Designing a minibinder for an ArsR-type helix-turn-helix protein

The binder covers a mostly helical surface of its target, an HTH arsR-type domain-containing protein. Phenylalanines, leucines and cysteines make this surface largely hydrophobic, with charged side chains along its edges. All structures here are computed, and each outcome reflects a predicted interface rather than a measured affinity.

Target sequence: MTKCDDFFRALSDETRQSILKMLERGQMCVCEIVRAFDVSQPTISHHLDILKRAGLIESERKGQNIYYSLNKNWFKECCCDFLSMFECCLDMVKTDKVAEKAKKIKQTARRTKKG

Starting binder: SGFIDFLIDVILKLRKFQKNAKRWSEEAKRAMRAMQKKILAVMKALDEGDEREVRRARREARRAFRELERALERQQ

The two are predicted to dock like this:
Amino acid sequence: MTKCDDFFRALSDETRQSILKMLERGQMCVCEIVRAFDVSQPTISHHLDILKRAGLIESERKGQNIYYSLNKNWFKECCCDFLSMFECCLDMVKTDKVAEKAKKIKQTARRTKKG
Amino acid sequence: SGFIDFLIDVILKLRKFQKNAKRWSEEAKRAMRAMQKKILAVMKALDEGDEREVRRARREARRAFRELERALERQQ
Repeated sequence: MTKCDDFFRALSDETRQSILKMLERGQMCVCEIVRAFDVSQPTISHHLDILKRAGLIESERKGQNIYYSLNKNWFKECCCDFLSMFECCLDMVKTDKVAEKAKKIKQTARRTKKG
Repeated sequence: SGFIDFLIDVILKLRKFQKNAKRWSEEAKRAMRAMQKKILAVMKALDEGDEREVRRARREARRAFRELERALERQQ
């Protein structure tokens, strides 16, 4: 629940929502993101830090630039957890378990990435 | 608009309705369950890399969300 609150707070800003929508198509460097919003780079960097701390995006250095990309699996997990919690509050006890399927997907991905 | 845009919209709007969850009609509860299933279908299509199915499933999920919104509005 604390995790969902941080996730929700990170999504509550219109600029951060727009950044996430842009990153859906692929990774972008800070300069590309700044160009899209017509605001200062420090302002965008602040938003990126908030998103990264919430787990919604990841960064990777490529040469002299830092590239940001969506953490799609974390986003899916938080959405499934939120929907499952909402289902519980509505007494929907006989509905298929969204959380169970999300856990199954997560476990499969972890097994395939063990090195 | 993509799946992230849709999910953001769903999450923010459902947060508003969460305060009134105790008073949801049976119609609204059924619409919620239907929408959950459609969102799971989108996630499955994304995992399989089937972009045509992703687009189809996303449209169905958005339609289900609109039905939920209408059901919630009708009970007010």

Substitutions are always in the binder, and each mutant is made from the best design so far and compared with it.

1. Is the binder improved by I8M, L14W, R33F and K37Q? Ile8 rests against the target's Leu11 and Gln17, Leu14 against its Phe82 and Phe86, and Arg33 against its Met92, while Lys37 has no lasting contact. It appears not: predicted binding worsens, and the starting design stays. The mutant has no reliable placement on the target, so its contacts cannot show which substitution is responsible.

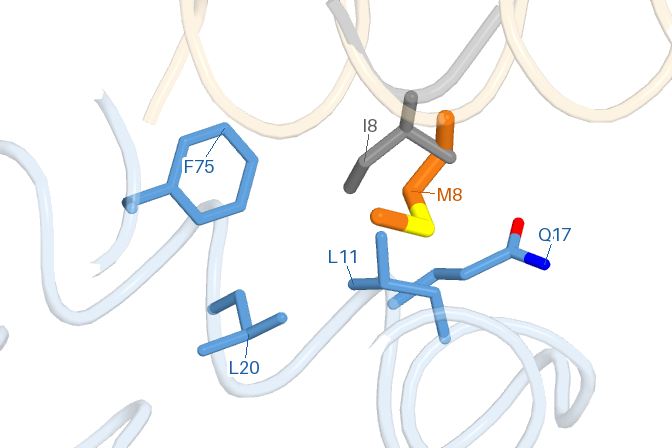
I8M is laid onto the earlier pose near the target's Leu11, Gln17, Leu20 and Phe75, with the old side chain gray, the new one orange and target residues blue. Only one of the repeated predictions is pictured each time, with dashes for its possible hydrogen bonds; the text goes by what most predictions agree on, which may be fewer bonds.

2. Do D5E, Q18Y, W24F and M43F improve, impair or maintain predicted binding? Asp5 forms a salt bridge with the target's Lys21, Gln18 touches its Phe86, Trp24 its Phe86 and Leu90, and Met43 its Lys76 and Cys80. They likely maintain it, as computed binding is about the same, and none is kept. The binder shifts position. Glu5 preserves the salt bridge, Tyr18 loses steady contact, Phe24 touches only Phe86 and Phe43 only Lys76. Gains by the binder's Gln36 and Leu40, against the target's Leu83 and Cys80 respectively, may offset these losses.

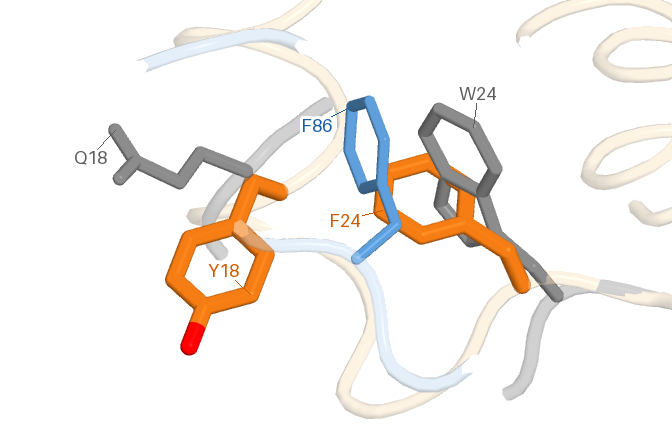
W24F and Q18Y are shown near the target's Phe86, with the old binder laid onto the new pose.

3. Lys44, in the binder's second helix, has no steady partner on the target. If K44R is introduced, does modelled binding go down? No, it is predicted to hold steady, and Lys44 stays. The arginine only grazes the target's Arg111. A swap that preserves charge at the margin of the interface probably has little to alter.

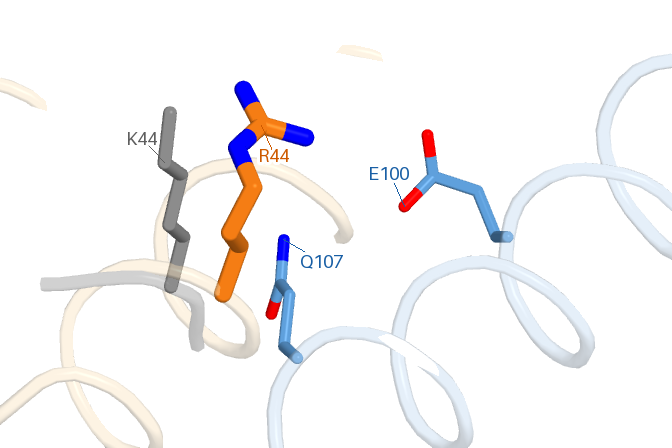
K44R is shown with the target's Glu100 and Gln107.

4. Is the target predicted to be bound less tightly after F3Y, D5E, I11M and K37R? The backbone of Phe3 hydrogen-bonds to the target's Glu24, Asp5 pairs with its Lys21, and Ile11 sits among its Phe7, Phe8, Cys79 and Phe82. Lys37 has no regular contact. No, it is predicted to be bound far more tightly, and this mutant becomes the best design so far. Met11 keeps the isoleucine's contacts and also reaches the target's Leu83, while the binder's Gln18 picks up Phe82. Tyr3 keeps the backbone bond, Glu5 touches Lys21 without the salt bridge, and Arg37 finds no partner. A long, flexible methionine may fill the hydrophobic hollow better, but the four substitutions cannot be credited separately.

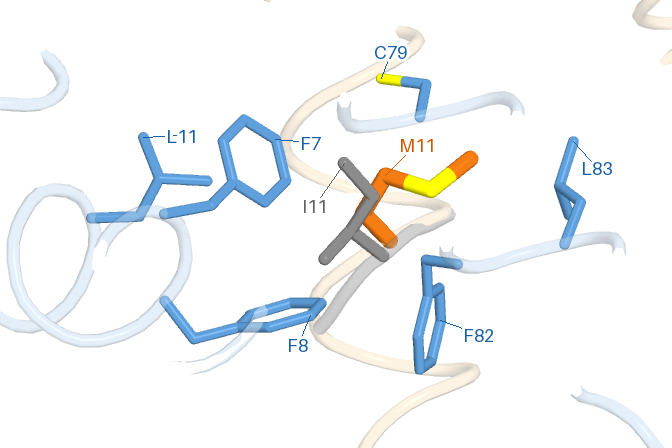
I11M is shown among the target's Phe7, Phe8, Leu11, Cys79, Phe82 and Leu83.

5. Does L7Y improve the binder? Leu7, in the first helix, lies against the target's Phe75 and Cys79. It appears not: computed binding weakens, so leucine stays. Tyr7 touches the same residues, but the binder's Met11 loses the target's Leu83. The larger ring may nudge the helix out of its best fit, and new contacts with the target's Leu90 elsewhere seem not to compensate.

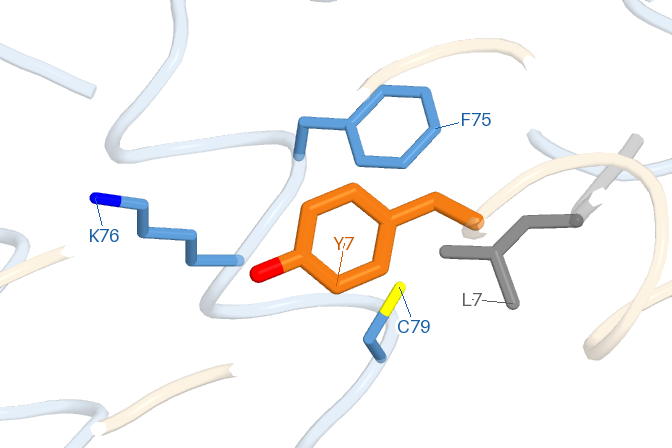
L7Y is shown beside the target's Phe75, Lys76 and Cys79.

6. Is R15M expected to improve, impair or maintain binding? Arg15 forms a salt bridge with the target's Asp5 and leans on its Phe8 and Phe82. The prediction is that it impairs binding, and arginine is retained. Met15 touches only Phe8, and the binder's Leu12 loses its own contact with that ring. Methionine can mimic arginine's nonpolar stem but not its charged tip, which probably accounts for part of the loss.

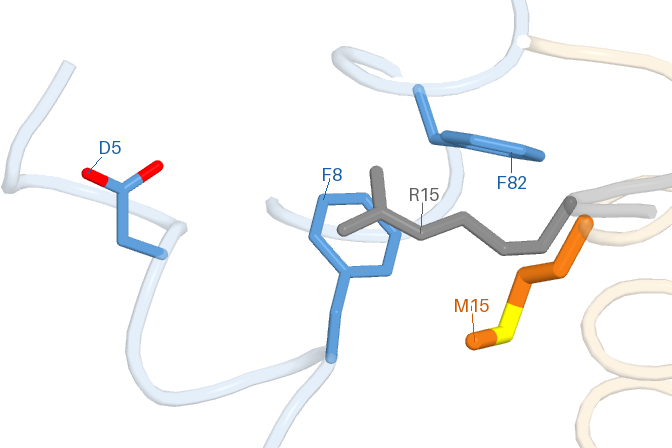
R15M is shown with the target's Asp5, Phe8 and Phe82.

7. Met43, in the second helix, contacts the target's Lys76 and Cys80. Does computed binding go down with M43F alone? No, it is predicted to rise sharply, making this the best design so far. Phe43 keeps both contacts and adds the target's Cys79. A broad, rigid ring plausibly covers the two cysteines and the lysine's hydrocarbon stem better than a thin methionine. The same substitution brought no net gain in mutant 2, where the other residues and the pose differed, so a group of changes can hide a useful one.

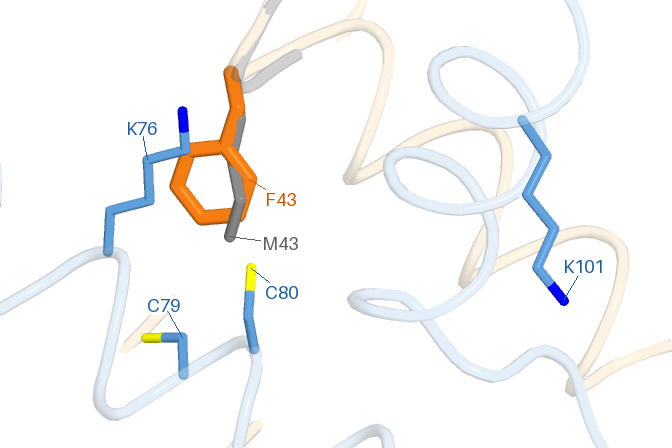
M43F is shown with the target's Lys76, Cys79, Cys80 and Lys101.

8. Is the target expected to be held less tightly after R15H? Arg15 still pairs with the target's Asp5 and rests on its Phe8 and Phe82. Yes, less tightly in the prediction, so Arg15 stays. His15 touches both rings but forms no salt bridge, and the binder's Leu12 again loses Phe8. Histidine is shorter and mostly uncharged at neutral pH, which suggests that contact with the rings is not enough here.

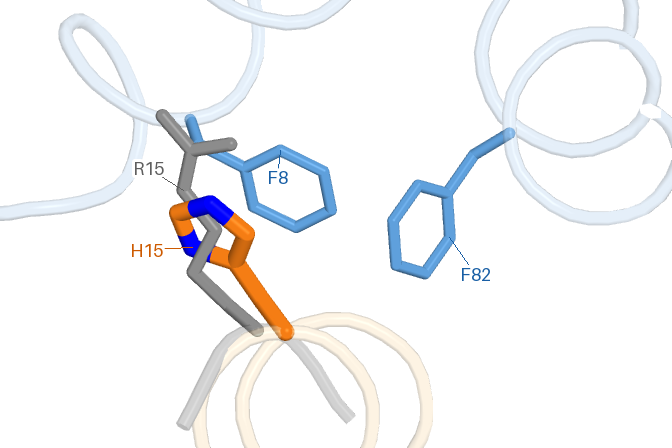
R15H is shown near the target's Phe8 and Phe82, with the old binder laid onto the new pose.

9. Is the binder improved by I4Y, I8Y, K29V and F43E? Ile4 nestles among the target's Leu20, Lys21, Glu24, Leu70 and Phe75, and Ile8 meets its Leu11, Gln17, Leu20 and Phe75. Lys29 has no steady contact, and Phe43 covers the target's Lys76, Cys79 and Cys80. It appears not: predicted binding is far worse, and the mutant is dropped. No dependable pose emerges. The tyrosines may crowd snug sites, and glutamate may be costly on a nonpolar patch, but their effects cannot be separated.

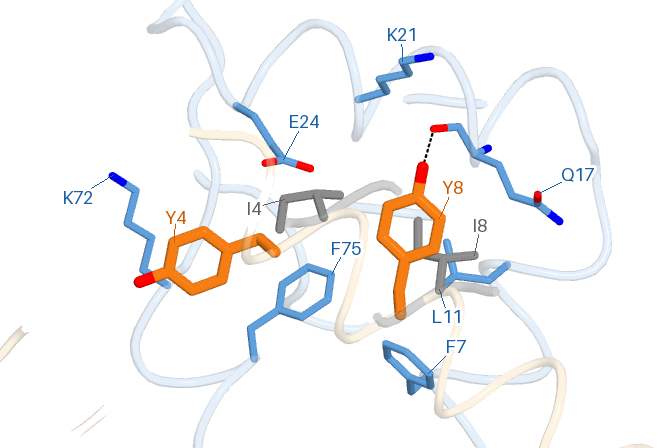
I4Y and I8Y are shown with the target's Phe7, Leu11, Gln17, Lys21, Glu24, Lys72 and Phe75.

10. Does Y3R improve, impair or maintain modelled binding? Tyr3 lies against the target's Glu24 and hydrogen-bonds to it through the backbone. The substitution is predicted to impair binding greatly, so tyrosine stays. Arg3 keeps the backbone bond and adds a salt bridge to Glu24, but it also approaches the target's positive Lys72. The binder's Ile4 loses the target's Leu20 and Lys21, and Ile8 loses Gln17. Repulsion and looser packing seem to outweigh the new ion pair.

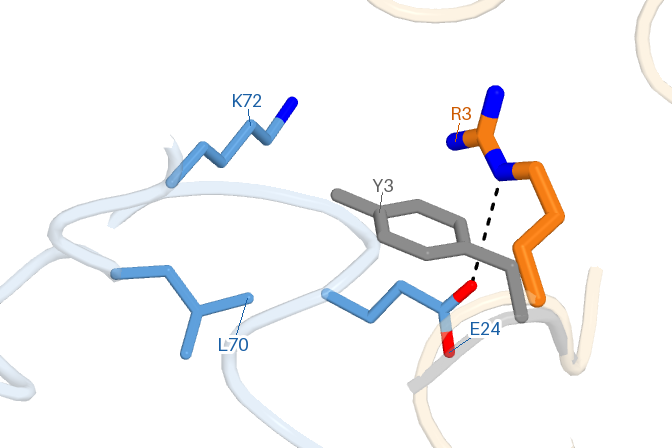
Y3R is shown with the target's Glu24, Leu70 and Lys72.

11. Tyr3 touches the target's Glu24, Ile4 and Ile8 fill the patch around its Leu20 and Phe75, and Ala21 just brushes its Phe86. If Y3E, I4V, I8V and A21S are introduced, does predicted binding go down? Yes, the computed drop is large, and none is kept. Glu3 sits near the like-charged Glu24. Both valines lose the target's Leu20, Val4 also loses Lys21 and Leu70, and Val8 loses Gln17. Ser21 settles against Phe86, but the binder's Arg15 loses its salt bridge. Charge repulsion and underfilled sites could both contribute.

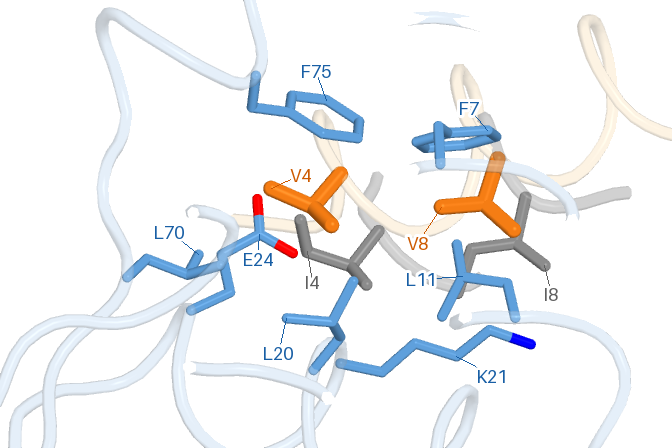
I4V and I8V are shown with the target's Phe7, Leu11, Leu20, Lys21, Glu24, Leu70 and Phe75.

12. Is the target expected to be bound less tightly after M11L? Met11 contacts the target's Phe7, Phe8, Cys79, Phe82 and Leu83. Yes, weaker binding is predicted, and methionine stays. Leucine keeps the other contacts but falls short of Leu83, and the binder's Gln18 loses Phe82. Both contacts were also absent with the original isoleucine, which supports the idea that this hollow favors methionine's reach.

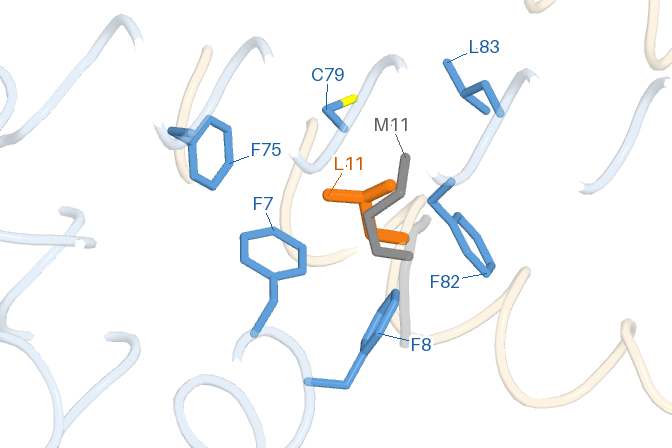
M11L is shown among the target's Phe7, Phe8, Phe75, Cys79, Phe82 and Leu83.

13. Is the binder improved by E26P? Glu26, near the start of the second helix, has no persistent contact with the target. It appears not: predicted binding is about the same, and Glu26 stays. Pro26 also remains clear of the target. Proline is often tolerated in the first turn of a helix, which may be why it costs so little.

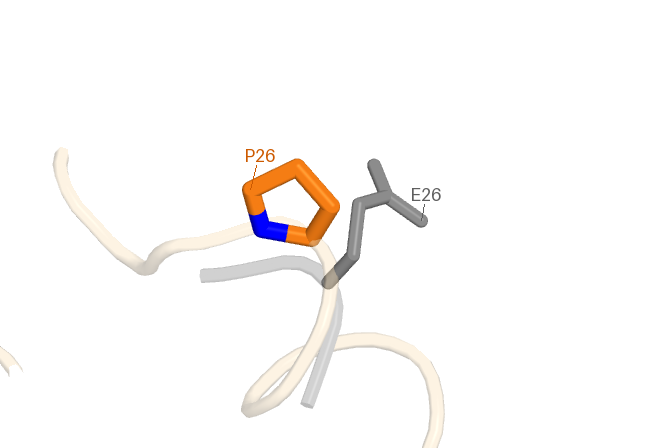
E26P is shown with no target residue close enough to be drawn.

14. Do G2S, L7F, L14F and R15P improve, impair or maintain computed binding? The backbone of Gly2 bonds to the target's Glu24, Leu7 touches its Phe75, and Leu14 its Phe82 and Phe86. Arg15 joins the target's Asp5, Phe8 and Phe82. The substitutions likely impair it, with a large predicted loss, and the mutant is set aside. Ser2 still bonds to Glu24 and Phe14 keeps the leucine's partners, but the binder's Phe7 trades Phe75 for Cys79. Pro15 touches only Phe8, and the binder's Ile8 loses the target's Leu11 and Phe75. A proline within the helix may distort it as well as removing the salt bridge, though it is not tested alone.

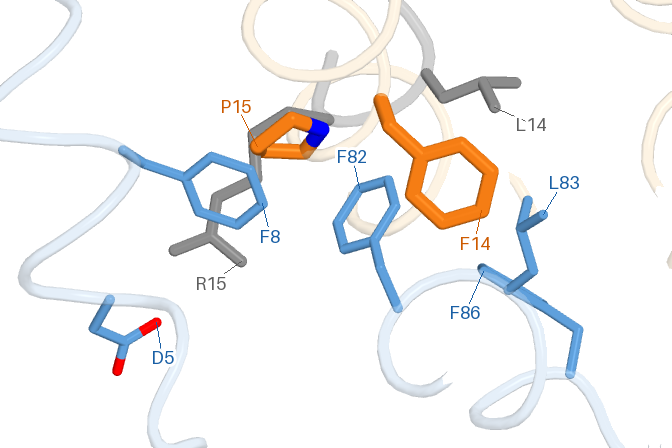
L14F and R15P are shown with the target's Asp5, Phe8, Phe82, Leu83 and Phe86.

15. Arg15 spans the target's Phe8 and Phe82 and pairs with its Asp5. Does modelled binding go down with R15E? Yes, it is predicted to fall steeply, so arginine stays. Glu15 keeps only Phe8, and the binder's Leu12 once more loses that ring. Every replacement at this position forfeits the salt bridge, and a negative charge in the vicinity of Asp5 may explain why glutamate costs more than methionine or histidine.

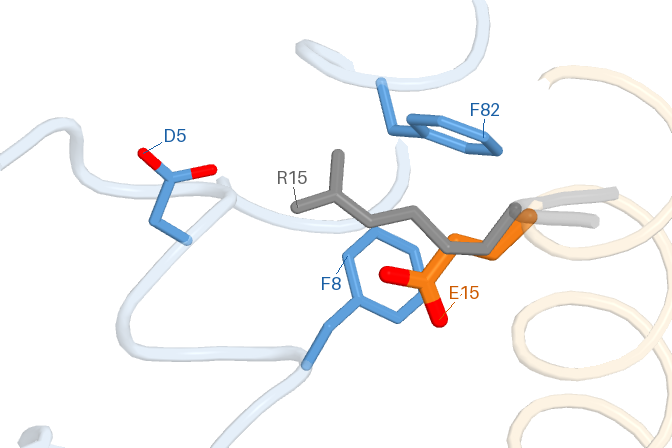
R15E is shown with the target's Asp5, Phe8 and Phe82.

16. Is the target predicted to be bound less tightly after F43L? Phe43 lies across the target's Lys76, Cys79 and Cys80. Yes, far less tightly in the prediction, and phenylalanine is kept. Leu43 touches Lys76 but neither cysteine. Together with the methionine comparison, this suggests that the site needs a broad side chain as well as a hydrophobic one.

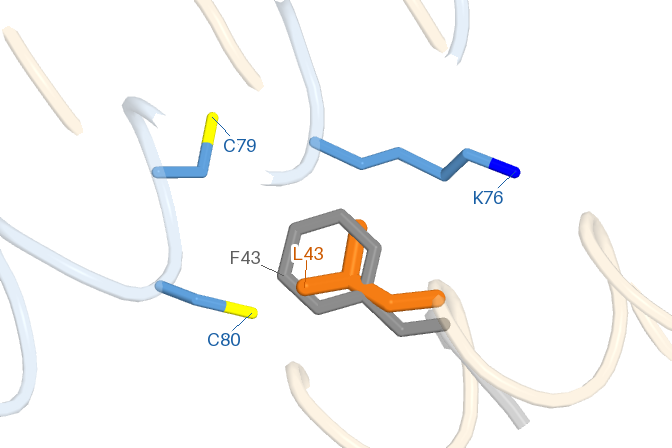
F43L is shown with the target's Lys76, Cys79 and Cys80.

17. Is the binder improved by W24M? Trp24, in the loop after the first helix, rests on the target's Phe86. It appears not: predicted binding hardly changes, and tryptophan stays. Met24 only skims Phe86. The contact is probably dispensable because the binder's Leu14, Gln18 and Met32 also surround that ring.

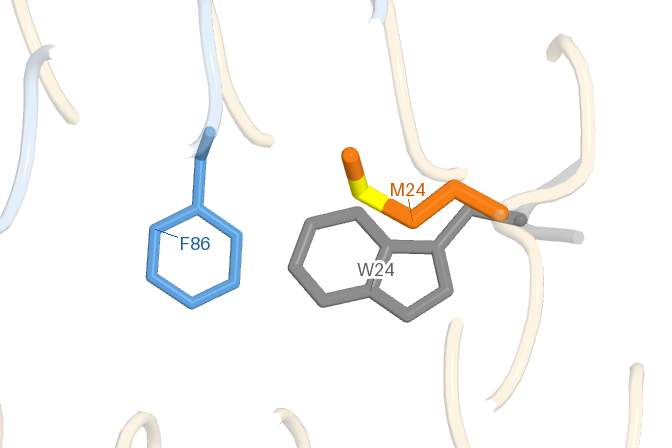
W24M is shown near the target's Phe86, with the old binder laid onto the new pose.

The best design overall is mutant 7, which carries F3Y, D5E, I11M, K37R and M43F. Its interface is modelled with confidence, and its predicted binding is far better than that of the starting design.

Final binder: SGYIEFLIDVMLKLRKFQKNAKRWSEEAKRAMRAMQRKILAVFKALDEGDEREVRRARREARRAFRELERALERQQ

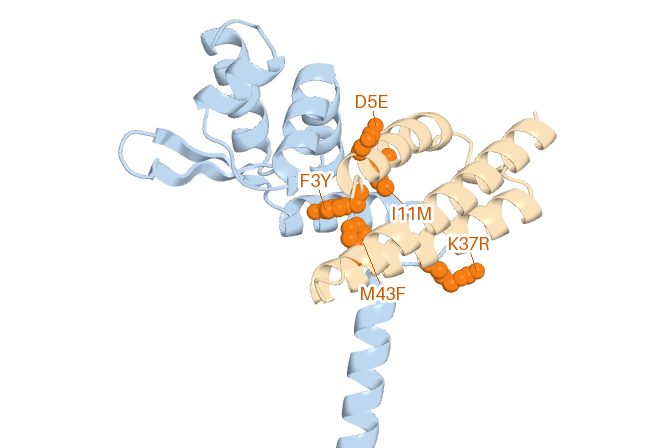
The final complex is shown with the target pale blue, the binder pale orange and the side chains that differ from the start as orange spheres.

The predictions favor a binder whose first helix fits closely along the target's hydrophobic surface. Isoleucines at binder positions 4 and 8 cover the area around the target's Leu20 and Phe75, although the evidence against larger or smaller residues there comes only from combined substitutions. Position 7 prefers leucine to tyrosine. Position 11 favors a long, flexible methionine that reaches the target's Leu83, and position 15 an arginine that rests on its Phe8 and Phe82 while pairing with its Asp5. Position 3 does best with an uncharged aromatic residue beside the target's Glu24, which accepts backbone hydrogen bonds from the start of the helix.

On the second helix, the predictions favor phenylalanine at position 43, covering the target's Lys76, Cys79 and Cys80. The binder's Gln36 bonds to the backbone of the target's Leu83 and Asp47 pairs with its Lys76, though neither is varied. Positions 24, 26 and 44 tolerate the changes tried. The predictions argue against a charge at position 3, shorter side chains at 11 and 43, and any replacement at 15 that gives up the salt bridge, especially an acid or a proline.